The target is the ascorbate-specific PTS system EIIA component from Bacillota.

Target sequence: MISDILKKENVQILDGVSSWQEAIYVSTKNLVEKGYVTKNYPKKIIELTQKYGAYYVLGPDVALVHARPEDGVIHKQLAITLLRKPVKFEGKEDTVRLIIALAAEDSQSHLKVLKQIAEILSDSRKLQSIIKADDADNLYEKFVNAS

Starting minibinder: QIYKKFKKLLKEIIDFLKEEDPDGDVLDEFLDDFFKFQKKNDENVRIFVNILLIFLLFNDDDEEEFVKLQKRYEKLEKEKKKKKKKR

Predicted starting complex, target first:
């Protein structure tokens, strides 16, 4: 269940960010502060982005920012950040408003999150409902109930 | 057509992942769900390709294969967008 790895306190809505690097830092901030990942985890995500491009931009509006377990995952967790103003990742024409930050411990938990994202992306009504969330509680409910 | 190219790429990624973990029950369940998604909309095939590439990178099984497959995916995405702009 997605709700097993996503707490309401790790869901936020922000007006926007000034860069894709800022997007990674703000979307992982609670994971770092609450001890789900090390301080190096967002730096590793930036390194992966510089090396491979923004491969985790998954079509319109959605990005799955994460790194490998050995890159600083302490305990599995999700954090959700919705931006009112979209951010552009370098090399990608699709802009992003929904940032899903993942600390995954293993392949099974990783694939579970990927299934949830596929469900959201395959149904534009679900995605638009999530993008239009009124507040963080509404966003939480829409995200966990999208499957 | 462009979605046939995505389907071919998807099959290659699946074949690679099965060679890496031939007894993987989690991957088999995921592929069953993909079959349902694919029947609903051809667009879903490109979403699935992207998701499996992310899964491949997460496992750290073969960086060279990820880079090769990712480049093919990105090329197909650019081709799809160029055809959209001409309309």
């Amino acid at each position: 269940m997605i709700s097993d790895i996503l707490k309401k306190e790790n869901v936020q809505i922000l007006d926007g960010v000034s860069s894709w690097q800022e997007a990674i830092y703000v979307s992982t901030k609670n994971l770092v502060e609450k001890g789900y990942v090390t301080k190096n985890y967002p730096k590793k995500i930036i390194e992966l982005t510089q090396k491979y491009g923004a491969y985790y931009v998954l079509g319109p509006d959605v990005a799955l920012v994460h790194a490998r377990p050995e890159d600083g995952v302490i305990h599995k967790q999700l954090a959700i950040t919705l931006l009112r103003k979209p951010v552009k990742f370098e090399g990608k024409e699709d802009t992003v408003r929904l940032i899903i930050a993942l600390a995954a411990e293993d392949s099974q938990s990783h694939l579970k999150v990927l299934k949830q994202i596929a469900e959201i992306l395959s149904d534009s009504r679900k995605l638009q409902s999530i993008i239009k969330a009124d507040d963080a509680d509404n966003l939480y409910e829409k995200f966990v109930n999208a499957s | 057509q462009i979605y046939k190219k995505f389907k071919k790429l998807l099959k290659e990624i699946i074949d690679f992942l099965k060679e890496e973990d031939p007894d993987g029950d989690v991957l088999d369940e995921f592929l069953d769900d993909f079959f349902k998604f694919q029947k609903k909309n051809d667009e879903n095939v490109r979403i699935f390709v992207n998701i499996l590439l992310i899964f491949l990178l997460f496992n750290d099984d073969d960086e060279e294969e990820f880079v090769k497959l990712q480049k093919r995916y990105e090329k197909l995405e650019k081709e799809k967008k160029k055809k959209k702009k001409k309309r």

The structures and binding effects described here may be plausible, but all were computed and none was measured.

The first swap, F58M, was expected to weaken binding, so the starting design remained the incumbent, the best design so far. F58, on the binder's third helix, had rested against the target's H66, R68, P69, A104 and H110. Methionine kept only the histidines. A flexible chain probably could not cover this pocket the way a broad, flat ring did.

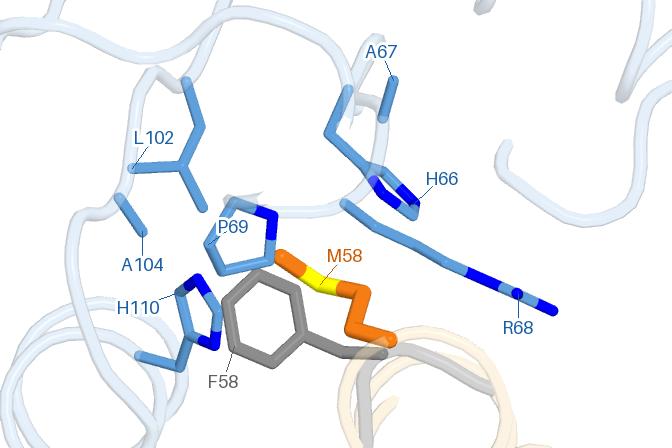
F58M beside the target's H66, R68, P69, A104 and H110, with the old side chain in gray, the new one in orange and target residues in blue. In every panel, a dashed line is a polar contact in that particular model; the description keeps to bonds found in a majority of the models.

Compared with the incumbent, the variant carrying L27R showed a predicted loss of affinity and was dropped. L27, on the second helix, had only grazed the target's L111, and arginine found no lasting partner. The binder's neighboring V26 also came away from target Q108 and L111, which suggested that a long, charged side chain unsettled this greasy edge of the interface.

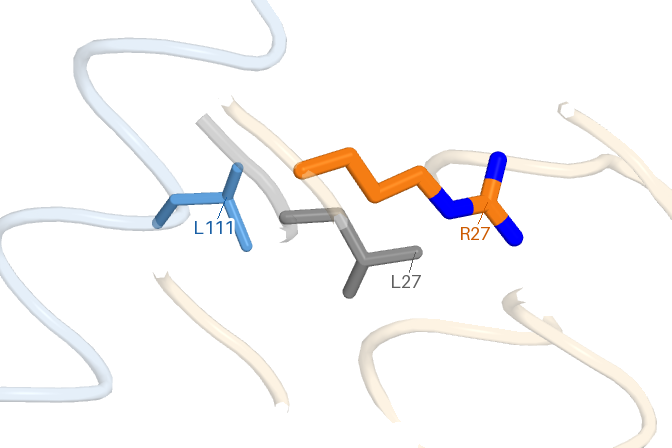
L27R next to the target's L111.

For I54V against the incumbent, the prediction was stronger binding, and this variant took over. The third-helix valine lay against the target's Y55 and L58 just as isoleucine had. The binder's N50 gained a hydrogen bond to the backbone of target L58, while its K81 lost a salt bridge to target D94. Removing a methyl group may have let the helix settle more comfortably while keeping the nonpolar contact.

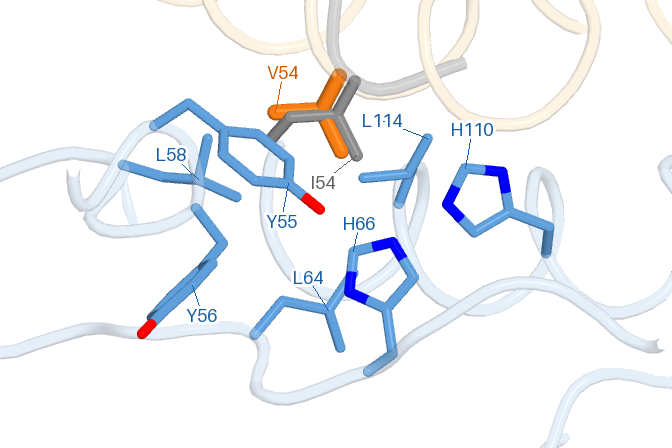
I54V among the target's Y55, L58, H66 and H110.

With F58S, modelled binding came out weaker than for the incumbent, and the swap was discarded. In the I54V background, the phenylalanine had reached the target's H66, R68, P69, A104, D106 and H110, whereas serine merely brushed R68 and H110. Hydrogen bonds from binder N59 to target S107 and from binder Q70 to the backbone of target Y52 went too. Serine was presumably far too small to fill the space the ring left.

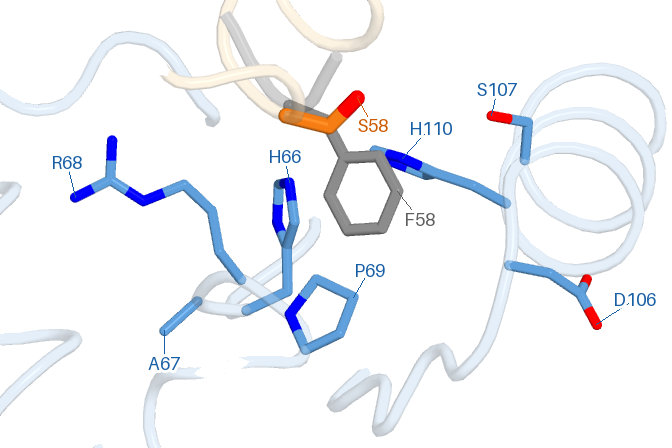
F58S with the target's H66, R68, P69, D106 and H110.

K18Q was expected to leave binding as it was, and the incumbent stayed. This position on the first helix made no persistent contact with the target as either lysine or glutamine, so removing its charge had little to disturb.

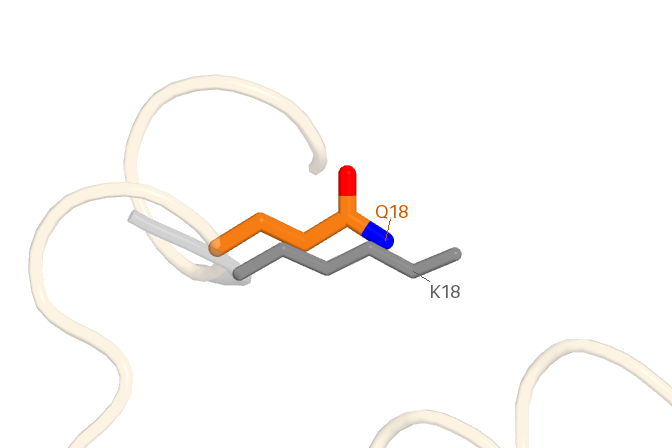
K18Q, with no target residue near enough to be drawn.

Relative to the incumbent, the binder with V54Q lost predicted affinity, so valine was retained. Glutamine still met the target's Y55 and L58, and even added a hydrogen bond to the Y55 backbone. However, the binder's F55 left target L114, the hydrogen bonds from binder N59 and Q70 disappeared, and binder D60 came close to the like charge of target E70. The new bond apparently did not pay for putting a longer, polar side chain in a snug hydrophobic spot.

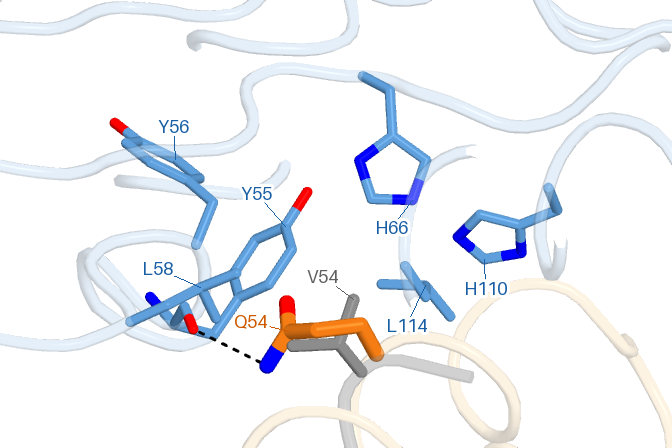
V54Q beside the target's Y55, Y56 and L58.

E63Q, set against the incumbent, was computed to be far weaker and was rejected. E63, on the fourth helix, had formed a salt bridge with the target's K51 while leaning on and hydrogen bonding to target Y52. Glutamine preserved the Y52 interactions but lost the salt bridge, and the binder's F58 also slipped off target P69 and A104. Since the two side chains are nearly the same shape, the negative charge was most likely what mattered.

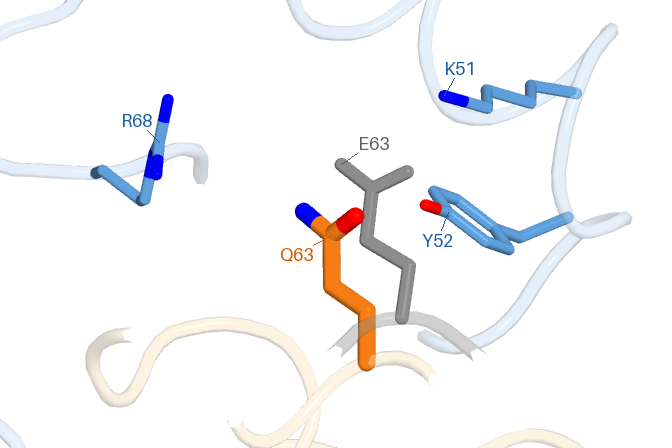
E63Q with the target's K51, Y52 and R68.

With F55Y, predicted binding came out about equal to the incumbent's, and the swap was not kept. The binder's F55, on the third helix, had lain against the target's S107, H110, L111 and L114. Tyrosine held all but S107. The ring seemed to do the work here, and the added hydroxyl was tolerated without bringing any benefit.

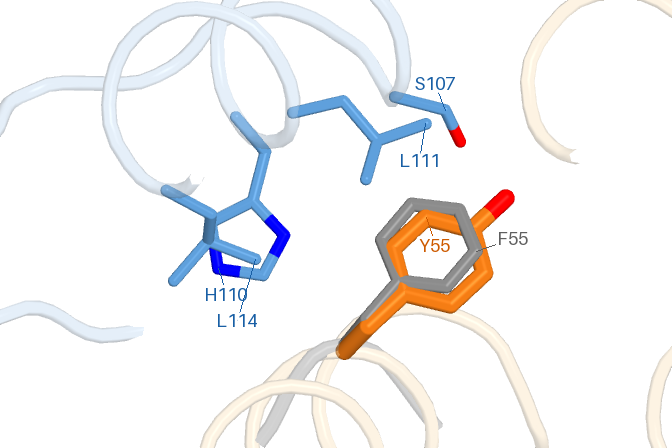
F55Y against the target's S107, H110, L111 and L114.

F55N was expected to weaken binding severely, and phenylalanine stayed. Asparagine gave up the target's S107, L111 and L114 and only skimmed H110. A new salt bridge from binder D60 to target R68 came with the loss of the N59 and Q70 hydrogen bonds and of binder F66's contact with target Y55. Together with the tyrosine result, this suggested that the target's leucines needed a large nonpolar face to cover them, which a small amide could not supply.

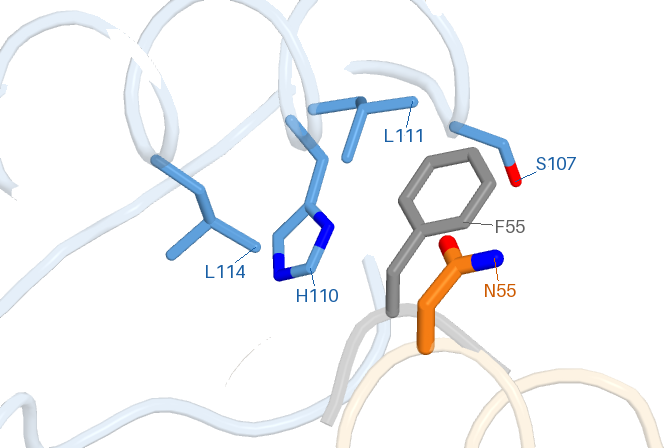
F55N with the target's S107, H110, L111 and L114.

Next to the incumbent, the variant carrying N44H showed no real change in computed affinity and was set aside. In the incumbent, this third-helix asparagine made only glancing contact with the target's S122. Histidine rested against that serine and hydrogen bonded to its backbone, but a bond at the rim, where water competes for the same groups, may be worth little.

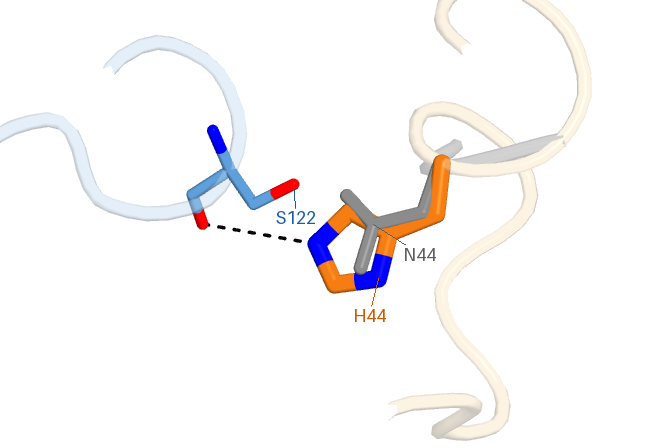
N44H near the target's S122.

I47V and the incumbent were equivalent in the prediction, so isoleucine remained. Either side chain at this third-helix position touched the target's L121. Elsewhere, binder D23 picked up a hydrogen bond to target S107, while binder N50 lost its bond to the target's L58 backbone. The extra methyl group looked dispensable.

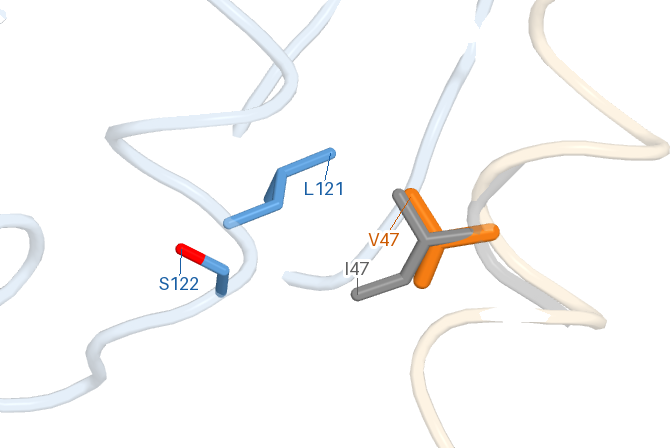
I47V beside the target's L121 and S122.

With F66I, modelled binding fell below the incumbent's, and the variant went no further. The binder's F66, on the fourth helix, had nestled against the target's Y52 and Y55, and isoleucine held on to neither. The binder's N59 and Q70 hydrogen bonds were lost as well. Being hydrophobic was evidently not enough: the shorter, branched side chain probably lacked the reach and flat face to meet those tyrosines.

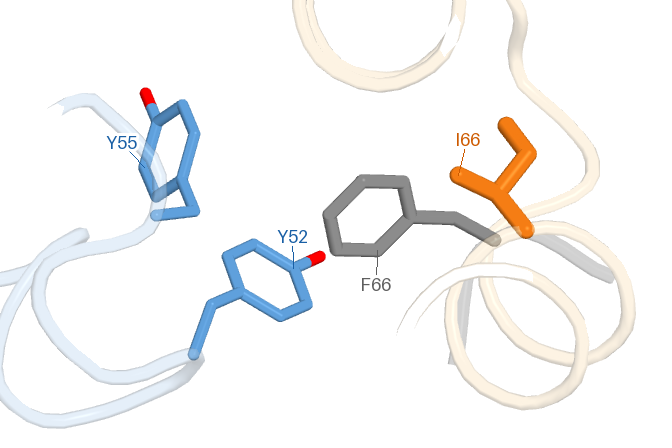
F66I with the target's Y52 and Y55.

E63P was expected to weaken binding greatly and was not adopted. The complex could not be modelled with confidence, so what became of the glutamate's contacts with target K51 and Y52 was uncertain. Proline removes the charge, as glutamine did, and also lacks the backbone NH that a helix relies on, so it may have distorted the fourth helix too.

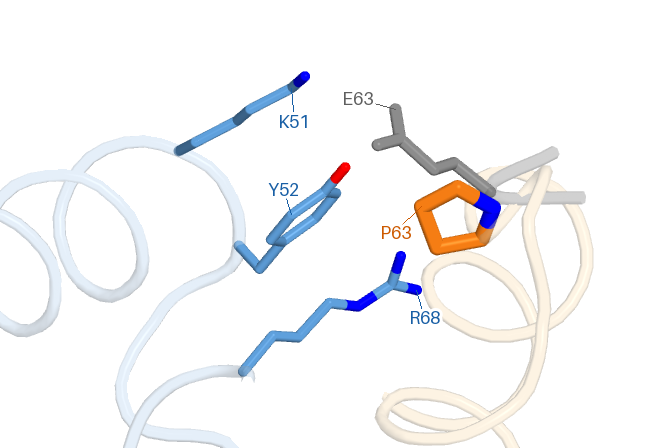
E63P with the target's K51, Y52 and R68.

The binder carrying N44Y showed about the same predicted affinity as the incumbent, which kept its place. Tyrosine turned asparagine's faint touch on the target's S122 into a proper contact. As with histidine, more contact at this edge brought no advantage, suggesting that the position contributed little.

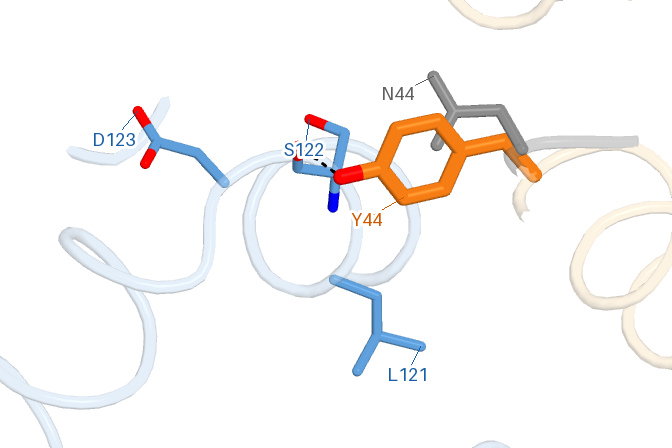
N44Y near the target's L121, S122 and D123.

F37A against the incumbent was likewise computed to be equivalent, and it was not retained. F37, on the second helix, had leaned on the target's E119. Alanine made no regular contact, while the binder's I51 gained one with target L58. A ring lying against a charged surface residue had probably been adding little, in contrast to the rings at binder positions 55, 58 and 66.

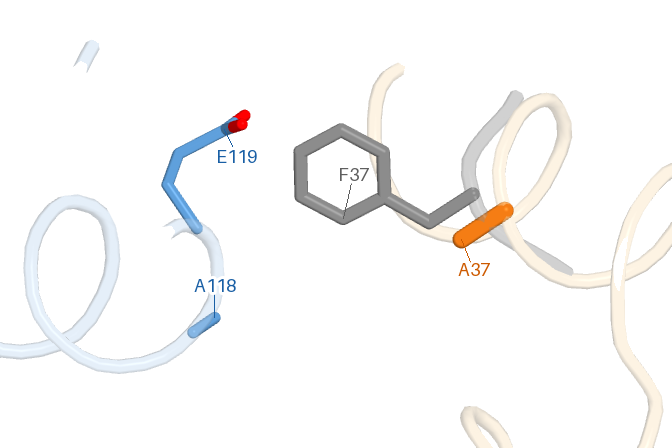
F37A beside the target's A118 and E119.

With F30Y, predicted binding came out stronger than for the incumbent, and this variant replaced it, carrying I54V along. F30, on the second helix, had contacted the target's L111 and K115. Tyrosine kept those, extended to Q108 and K112, and hydrogen bonded to Q108. Nearby, binder V26 gained target S107 and binder F34 gained target L114 and K115, although binder F55 lost L114 and N50 lost its bond to the L58 backbone. Tyrosine seemed well suited to this mixed surface, with its ring over the leucine and lysines and its hydroxyl available to a polar partner.

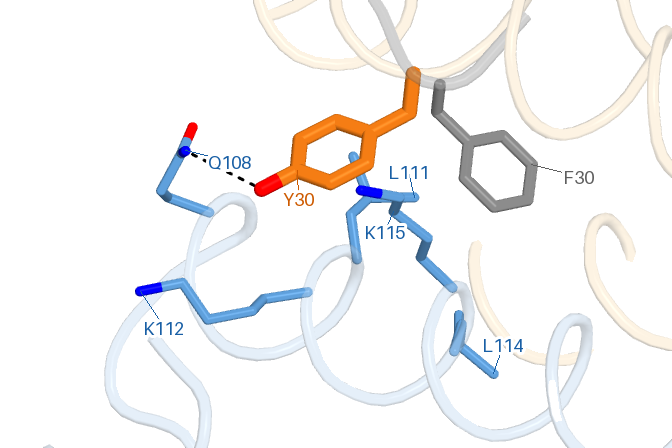
F30Y among the target's Q108, L111, K112 and K115.

F58S, now made in the Y30 background, was expected to weaken binding drastically and was again discarded. Serine formed a hydrogen bond to the target's H110 but abandoned R68, P69, A104 and D106. The binder's F48, I51 and V54 gained contacts, while its V26, F34 and F37 lost some. A hydrogen bond was apparently no substitute for filling the pocket, though the contacts did not clearly explain why the penalty was larger this time.

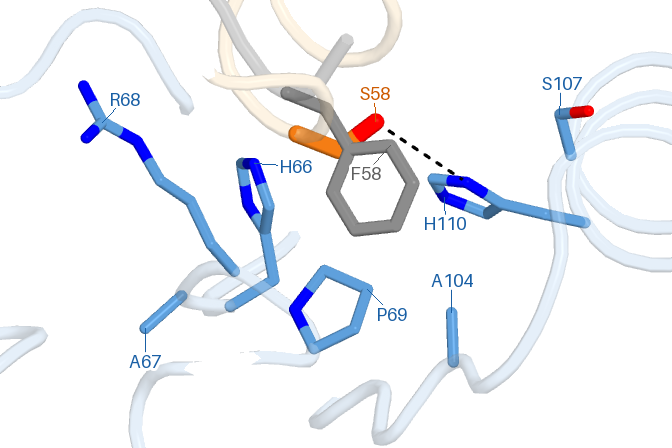
F58S with the target's H66, R68, P69, A104 and H110.

Compared with the new incumbent, the variant carrying I47V showed essentially unchanged affinity in the prediction and was passed over. Isoleucine had rested on the target's L121, while valine only just reached L121 and L58. Even loosening this contact seemed to cost little, in keeping with the earlier result for the same swap.

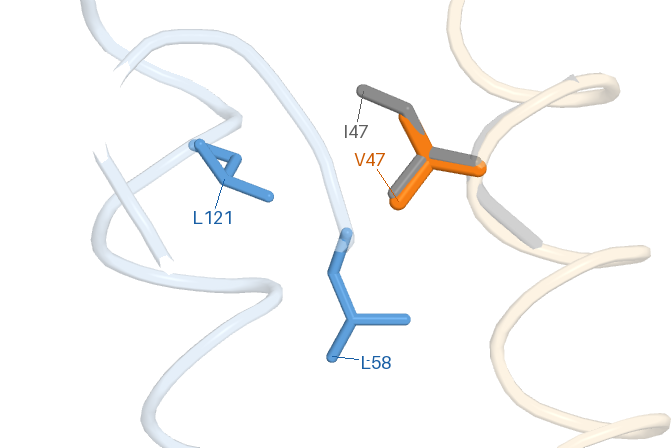
I47V with the target's L58 and L121.

The best design overall combined I54V and F30Y. It was predicted to bind far better than the starting design, and its interface was modelled with confidence.

Final sequence: QIYKKFKKLLKEIIDFLKEEDPDGDVLDEYLDDFFKFQKKNDENVRIFVNILLVFLLFNDDDEEEFVKLQKRYEKLEKEKKKKKKKR

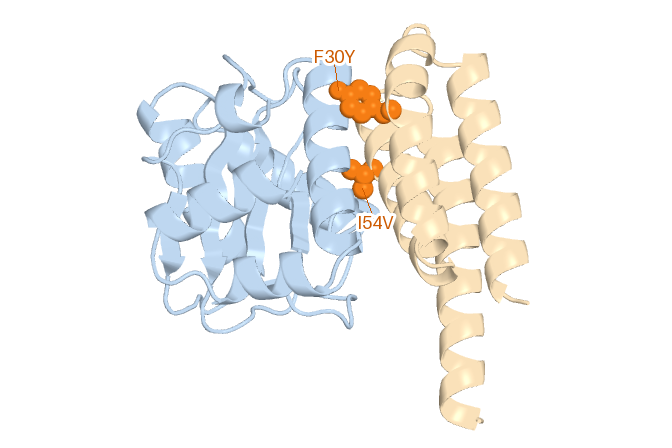
The final complex, with the target in pale blue, the binder in pale orange and the side chains changed by I54V and F30Y as orange spheres.

Taken together, the predictions favored a binder with aromatic rings in the right places and a well-matched charge. Binder position 58 did best with phenylalanine filling the pocket around the target's R68, P69, A104 and H110. Position 55 needed a ring, phenylalanine or tyrosine, over target H110 and L111, and position 66 preferred phenylalanine against target Y52 and Y55. Glutamate at binder position 63 supplied the negative charge facing target K51. The gains came from a compact valine at position 54, against target Y55, and from tyrosine at position 30, which added a hydrogen bond to target Q108 while keeping the ring contacts.

The predictions disfavored small polar residues at binder positions 55 and 58, nonaromatic hydrophobics at 58 and 66, glutamine at 54, arginine at 27, and glutamine or proline at 63. Positions 18, 37, 44 and 47 tolerated the swaps tried without gaining from them. A new hydrogen bond was favored where it came on top of good packing in the body of the interface, and did not help at the rim or where packing was given up for it.